The target is a glyoxalase superfamily protein from Tateyamaria. Its binding site combines exposed backbone along a strand and neighbouring loops with aromatic and charged side chains.

Target sequence: MLFHPAIPIFRCFDERLARDFYLGFLGFVETFAFRQDRDGPLCLGVQLGKCRLHLSEFFGDASPGGSIRIEMDDVHGFCAAVLAKDDPHARPEVQRQPWGMDDMTMSDPFGNRLIFCTDIPDGAG

Starting 88-residue minibinder: MRIKIFEEKGRILVHIDDGNRSLDNPPEGEEEKYSELKALIESYSENPASGLVYFEDEEEAEKYLEKALEILEKHGEKDVEIFVYKRR

In silico complex, binder last:
Amino acid sequence: MLFHPAIPIFRCFDERLARDFYLGFLGFVETFAFRQDRDGPLCLGVQLGKCRLHLSEFFGDASPGGSIRIEMDDVHGFCAAVLAKDDPHARPEVQRQPWGMDDMTMSDPFGNRLIFCTDIPDGAG
Amino acid sequence: MRIKIFEEKGRILVHIDDGNRSLDNPPEGEEEKYSELKALIESYSENPASGLVYFEDEEEAEKYLEKALEILEKHGEKDVEIFVYKRR
Repeated sequence: MLFHPAIPIFRCFDERLARDFYLGFLGFVETFAFRQDRDGPLCLGVQLGKCRLHLSEFFGDASPGGSIRIEMDDVHGFCAAVLAKDDPHARPEVQRQPWGMDDMTMSDPFGNRLIFCTDIPDGAG
Repeated sequence: MRIKIFEEKGRILVHIDDGNRSLDNPPEGEEEKYSELKALIESYSENPASGLVYFEDEEEAEKYLEKALEILEKHGEKDVEIFVYKRR
């Protein structure tokens, strides 16, 4: 029996805001889009590398204001890439944590938090 | 700062947004503003870092919005934009 990585579910409340932030700003790619009907709630599947998320307008799929940690190999490079975008509201910062990781915490348009984190190499310093 | 107002199943969700920066991570020099905003949010929510509060009553949401705007004005925020996202 083999379990694959979890897929977190975040609540979202506007399709355009969700697409602009996750696809346009952070560079996730869409894996699916599901609506129960034409005017109904959306569930948008998105992926960046091995990180998969479901962004759901469905009431009850998750509590609003979720939080996840996303391990990745170069949070400093990612922070620099985000800051280089022409967006006057993009203000993330990398913070060195006492447990041996560098964290960059970002908020999406709906109060969800994504904590991108990279291990601090031993012997590097 | 931006304030986004969403409506879902008769509830009103108010999100206070300072770009993509978490309210737990104030920029240097803005610590008091973030602390006061989080304290306001904490009186309505167990997750003040999210910047998100919901209301079942429009009148209570308006009172909350007034309090949030007072904090922002106190800290010199000149360009507070309010966006309303009504779904159906």

Each variant makes substitutions in the baseline, meaning the best binder so far. All structures, and all gains, losses and ties, are computed estimates rather than measurements.

## Variant 1

Q: What does S50E, in a binder loop, do?

A: It is predicted to be damaging. Ser50 only grazes target Gly65 and Gly111, while Glu50 forms a salt bridge with target Arg113. However, polar links to target His89, Arg91 and Gln95 disappear elsewhere, which may outweigh the new pairing. Ser50 stays.

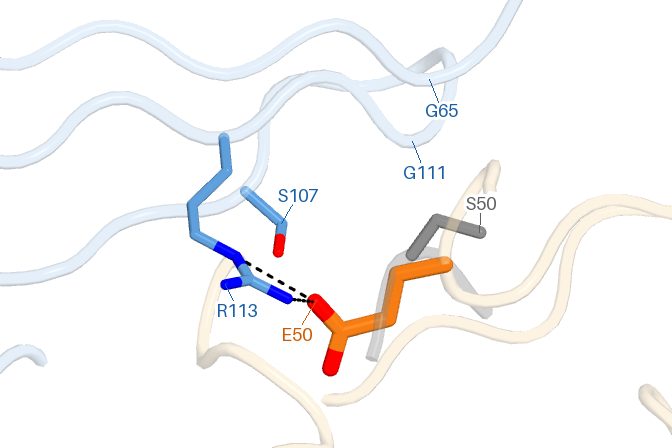
S50E near target Gly65, Gly111 and Arg113, with the old side chain gray, the new one orange and target residues blue. These views use one predicted model apiece and draw its polar contacts as dashes; the text follows the consensus of the predictions, so the two can differ.

## Variant 2

Q: How does D17Q, in the second strand, fare?

A: The variant is predicted to bind more tightly and becomes the baseline. Asp17 has no lasting contact, whereas Gln17 hydrogen-bonds to the backbone of target Ser107 and Asp108. Glutamine is longer and can donate hydrogen bonds, which probably suits this exposed backbone.

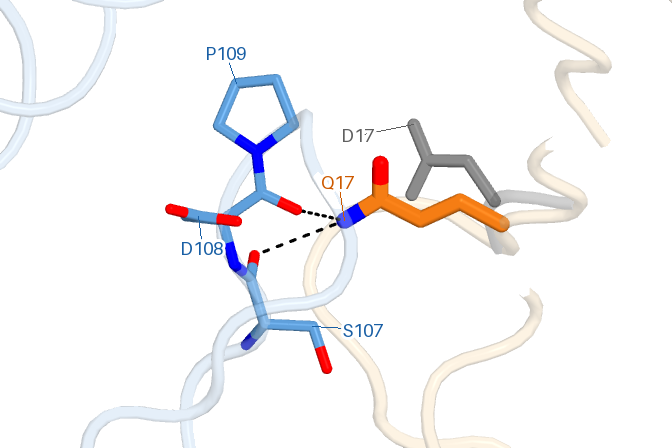
D17Q beside target Ser107, Asp108 and Pro109.

## Variant 3

Q: What follows from the loop substitution A49V?

A: It is predicted to be tolerated. Valine rests against target Arg113, which alanine hardly reaches, but binder Leu52 loses its packing on target Pro64. The effects may cancel, and Ala49 stays.

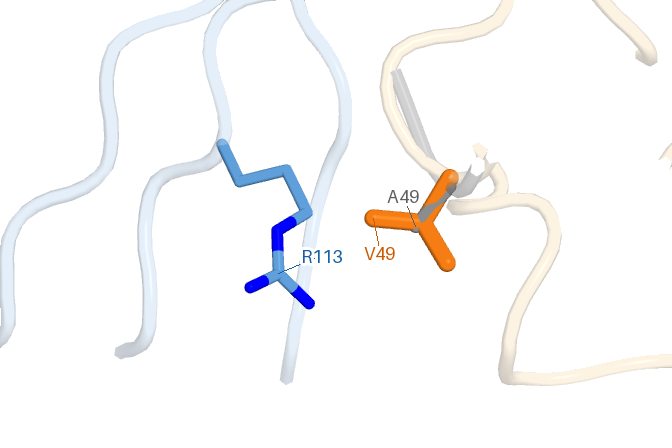
A49V beside target Arg113.

## Variant 4

Q: What happens with D18N in a loop, Y54H in the third strand and R87Y in the fourth?

A: The result is a poorer predicted binder and is dropped. His54 gains contact with target Pro64, but two salt bridges go: binder Asp18 to target Arg91, and binder Arg87 to target Glu57. Losing these charge pairs is a plausible cause, though no substitution is isolated.

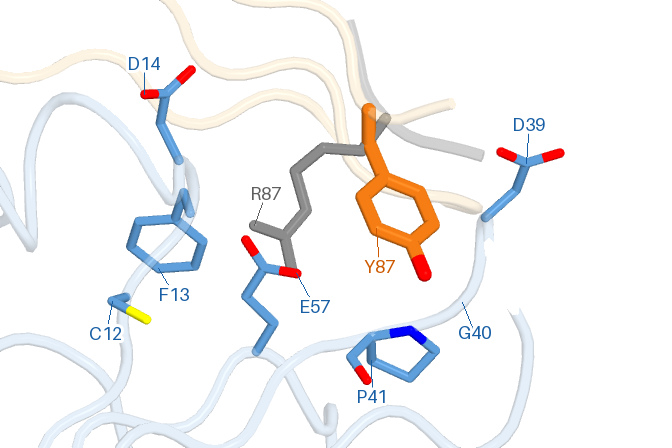
R87Y near target Gly40, Pro41 and Glu57.

## Variant 5

Q: How do the loop substitutions N20Y and S50N fare with Y85F in the fourth strand?

A: Together they are predicted to be advantageous, and all three carry forward. Asn20 packs against target Met106 alone, while Tyr20 also reaches target Phe21, Phe25 and Ala90 and keeps the backbone hydrogen bond to target Ser107. Binder positions 50 and 85 retain their partners. An aromatic ring filling a hydrophobic patch is the likeliest explanation, but the gain belongs to the group.

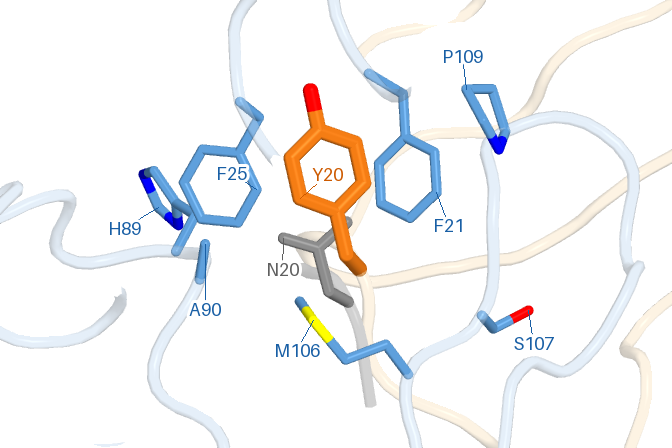
N20Y among target Phe21, Phe25, Ala90 and Met106.

## Variant 6

Q: What does R87Q do alone?

A: Predicted binding is about the same, so the baseline stands. Here Arg87 only brushes target Phe13, Pro41 and Glu57, so there seems little to lose when glutamine makes no regular contact.

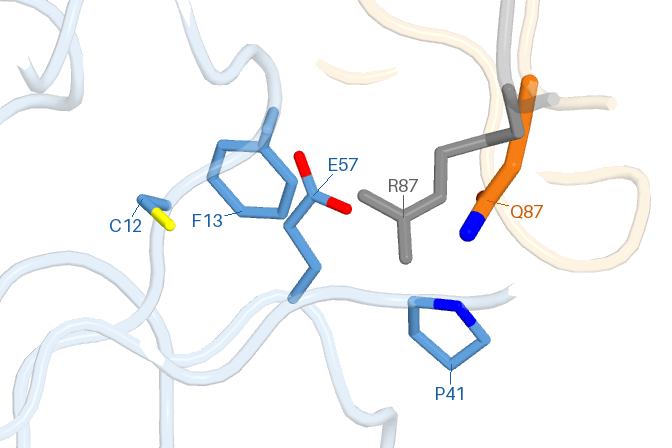
R87Q near target Phe13, Pro41 and Glu57.

## Variant 7

Q: What if R87Q comes with Y54F and the loop substitution S22P?

A: The set is predicted to be tolerated but is not adopted. Pro22 lies against target Thr105, Met106 and Ser107, where serine made only glancing contact, and Phe54 meets target Pro64. Binder Leu13 loses that same proline, so some packing may simply be exchanged.

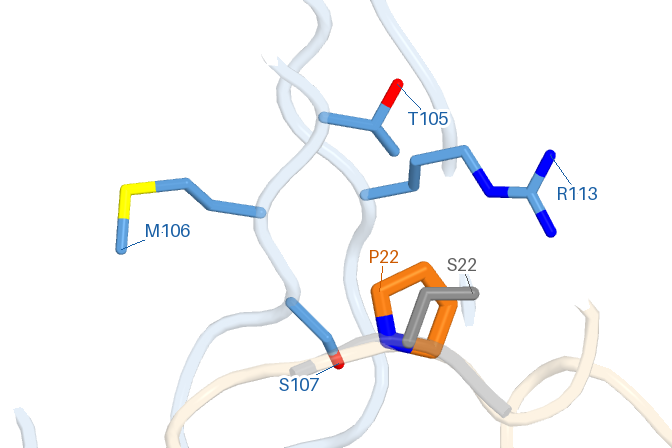
S22P beside target Thr105, Met106, Ser107 and Arg113.

## Variant 8

Q: What is the effect of H15F in the second strand with R88K at the C-terminus?

A: The variant is an equivalent predicted binder, and neither substitution is kept. Phe15 preserves histidine's packing against target Pro109, Phe110 and Gly111 but cannot hydrogen-bond to their backbone. Lys88 gives up a faint contact with target Glu57. The contacts do not explain why the lost bonds cost so little.

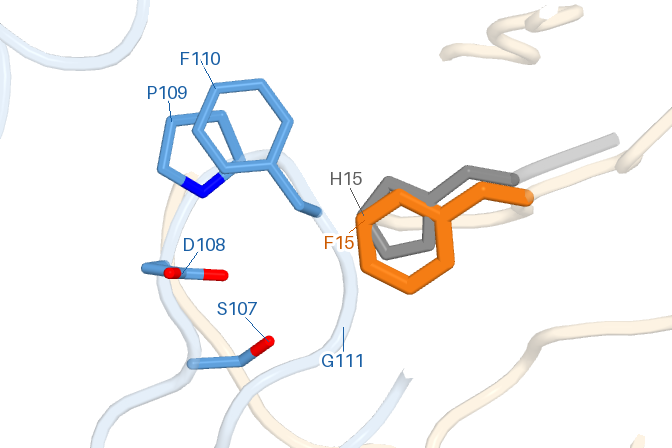
H15F against target Pro109, Phe110 and Gly111.

## Variant 9

Q: How does the design respond to E8A in the first strand, N25S in a loop and R87S?

A: It is predicted to bind more weakly, leaving the baseline unchanged. Ala8 loses glutamate's salt bridge with target Arg11 and its packing on target Phe59, while Ser25 loses a hydrogen bond to target Gln95. Since binder Arg87 is replaceable by glutamine on this baseline, those losses are the likelier causes.

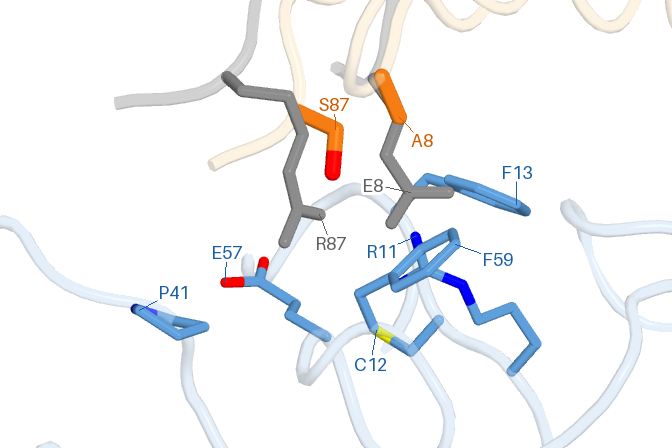
R87S and E8A near target Arg11, Phe13, Glu57 and Phe59.

## Variant 10

Q: What comes of pairing S22P with N25T in the same loop?

A: This is a better predicted binder and the new baseline. Pro22 packs against target Thr105, Met106, Ser107 and Arg113. Thr25 trades the hydrogen bond to target Gln95 for contact with target Thr105. The pair may seat the loop more snugly on the target strand. S22P brings no net gain in variant 7, so proline alone cannot take the credit.

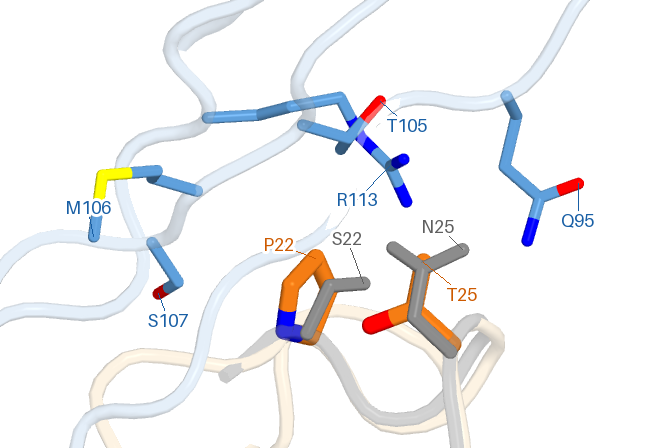
S22P and N25T near target Gln95, Thr105, Met106, Ser107 and Arg113.

## Variant 11

Q: What do two aromatic loop substitutions, K9F and R21Y, do?

A: They are predicted to be severely damaging and are discarded. Phe9 contacts target Phe59, as lysine does. Tyr21 keeps the hydrogen bond to the backbone of target Arg91 but loses arginine's salt bridge with target Glu93, and binder Pro22 and Thr25 each lose a contact. The charge pair may help position this loop, although K9F could contribute to the drop.

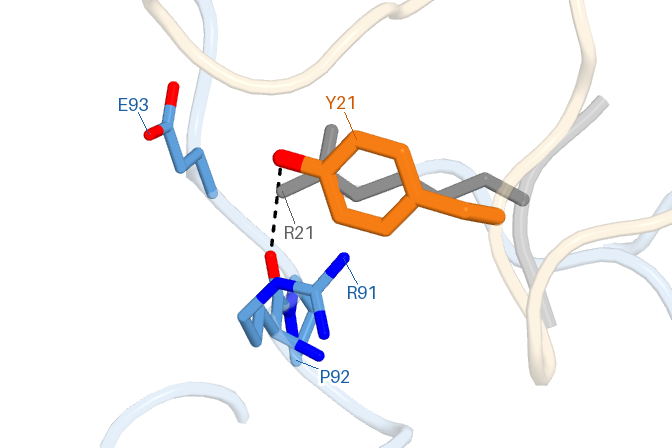
R21Y beside target Arg91, Pro92 and Glu93.

## Variant 12

Q: How does L52V, in the third strand, compare with the baseline?

A: It is predicted to bind much more weakly, so Leu52 stays. Leucine packs against target Pro64, whereas valine only skims target Pro64, Phe110 and Gly111. Both are hydrophobic, but the shorter side chain apparently cannot span the gap.

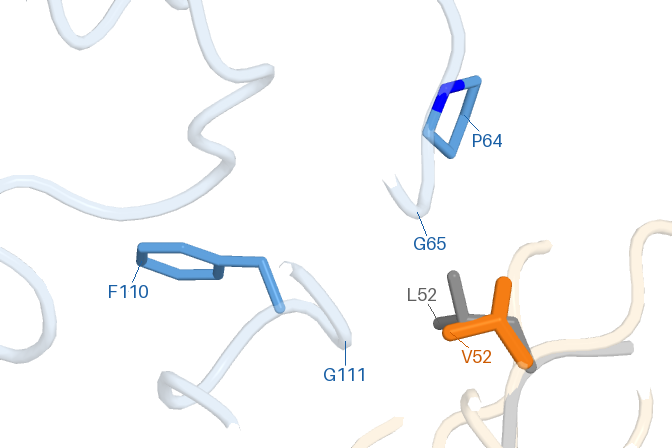
L52V near target Pro64, Phe110 and Gly111.

## Variant 13

Q: What do H15F and R88K do now that the baseline carries Pro22 and Thr25?

A: They give a far poorer predicted binder and are not kept. Phe15 again forfeits the hydrogen bonds to the backbone of target Pro109 and Gly111, and binder Lys4, Arg11 and Pro22 each lose a contact. Binder position 88 remains peripheral. The contrast with variant 8 suggests that the cost depends on the surrounding design.

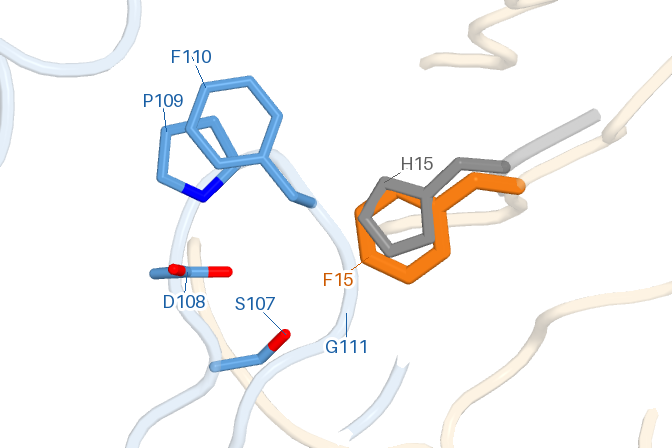
H15F beside target Pro109, Phe110 and Gly111.

## Variant 14

Q: What about E36D, in the first helix, with F85L and R88K?

A: The combination is predicted to be neutral, and the baseline holds. Binder position 36 has no stable target contact with either residue, and Lys88 sheds only faint ones. Leu85 keeps target Asp14 but loses target Leu17, perhaps offset by salt bridges from binder Asp18 and Glu30 to target Arg91.

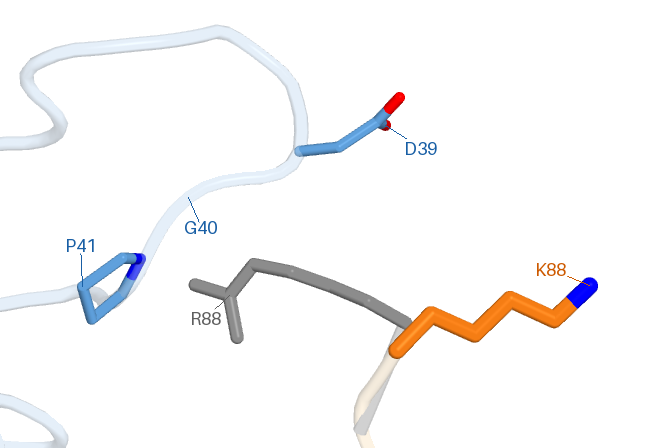
R88K near target Asp39, Gly40 and Pro41.

## Variant 15

Q: How does R2I, in the first strand, fare with R88K?

A: The variant is predicted to bind about as tightly and is set aside. Ile2 reaches target His89, whereas Arg2 has no consistent partner, and Lys88 makes no lasting contact. The added packing seems to count for little.

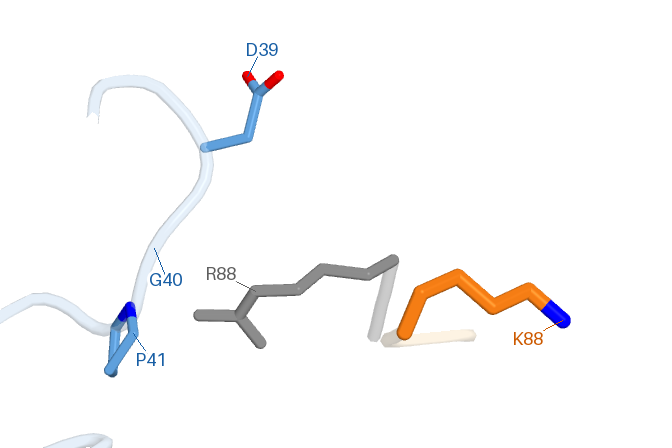
R88K with target Asp39, Gly40 and Pro41.

## Variant 16

Q: What does H15F do by itself?

A: It is predicted to be highly damaging, and His15 stays. The ring still packs against target Pro109, Phe110 and Gly111, but both hydrogen bonds vanish, as do contacts made by binder Lys4, Arg11 and Thr25. H15F thus suffices for a drop like that in variant 13. Histidine's polar ring probably anchors this baseline, though the earlier one in variant 8 manages without it.

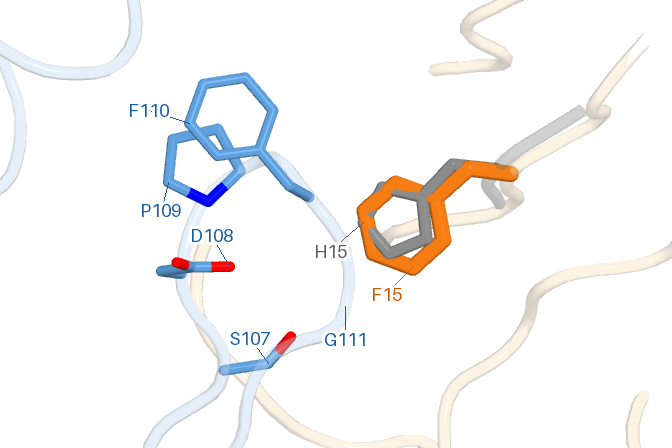
H15F alongside target Ser107 through Gly111.

## Variant 17

Q: What does R88K do by itself?

A: It is predicted to be tolerated, with no change of baseline. Either positive side chain only brushes target Asp39, which supports H15F as the source of the loss in variant 13.

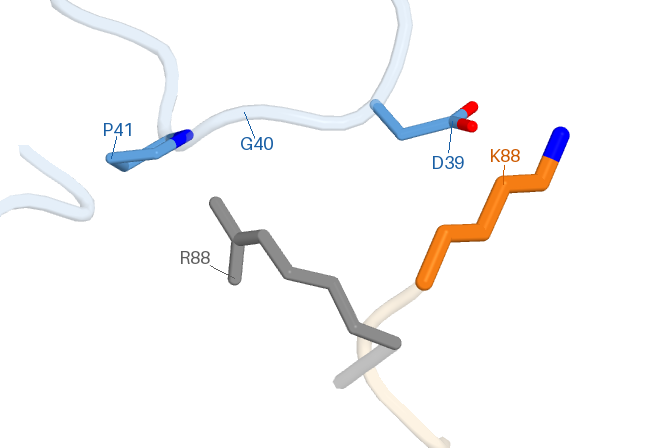
R88K beside target Asp39, Gly40 and Pro41.

## Variant 18

Q: What results from F6M, in the first strand, with D18S and R87K?

A: The variant is predicted to bind more weakly and is dropped. Phe6 touches target Phe13, Leu17 and Phe110, of which methionine keeps only Phe13. Ser18 gains a hydrogen bond to target Arg91, and Lys87 preserves the salt bridge to target Glu57 present in this baseline. Losing the broad aromatic ring is therefore the leading suspect, though it is not tested alone.

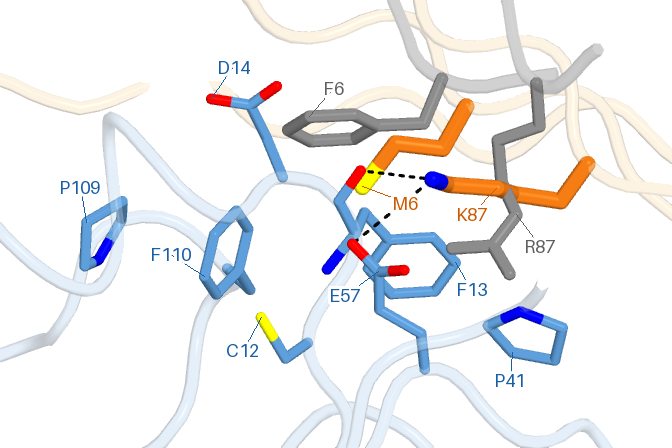
R87K and F6M near target Phe13, Glu57 and Phe110.

## What the target wants

The best design is variant 10, a far better predicted binder than the start, with a confidently modelled interface. It carries D17Q, N20Y, S22P, N25T, S50N and Y85F.

Final sequence: MRIKIFEEKGRILVHIQDGYRPLDTPPEGEEEKYSELKALIESYSENPANGLVYFEDEEEAEKYLEKALEILEKHGEKDVEIFVFKRR

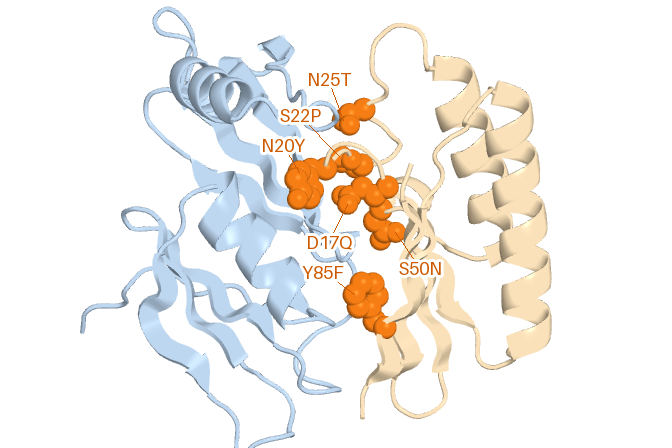
The final complex, with the target pale blue, the binder pale orange and side chains that differ from the start as orange spheres.

The predictions favor hydrogen-bonding side chains opposite the target backbone from Ser107 to Gly111, namely glutamine at binder position 17 and histidine at 15. Around these they favor hydrophobic groups with enough reach: binder Leu52 against target Pro64 and, judging from combined substitutions, binder Phe6 against target Phe13, Leu17 and Phe110, and binder Tyr20 against target Phe21, Phe25 and Met106.

Combined substitutions also support compact binder residues, Pro22 and Thr25, near target Thr105, and complementary charges, with binder Glu8 facing target Arg11 and binder Arg21 facing target Glu93. Binder positions 2, 36, 49 and 88 appear permissive for the substitutions tried.

The predictions argue against shortening binder Leu52, putting phenylalanine at position 15 of the final design or placing glutamate at 50. Less directly, they disfavor removing the ring at 6 or the charges at 8 and 21.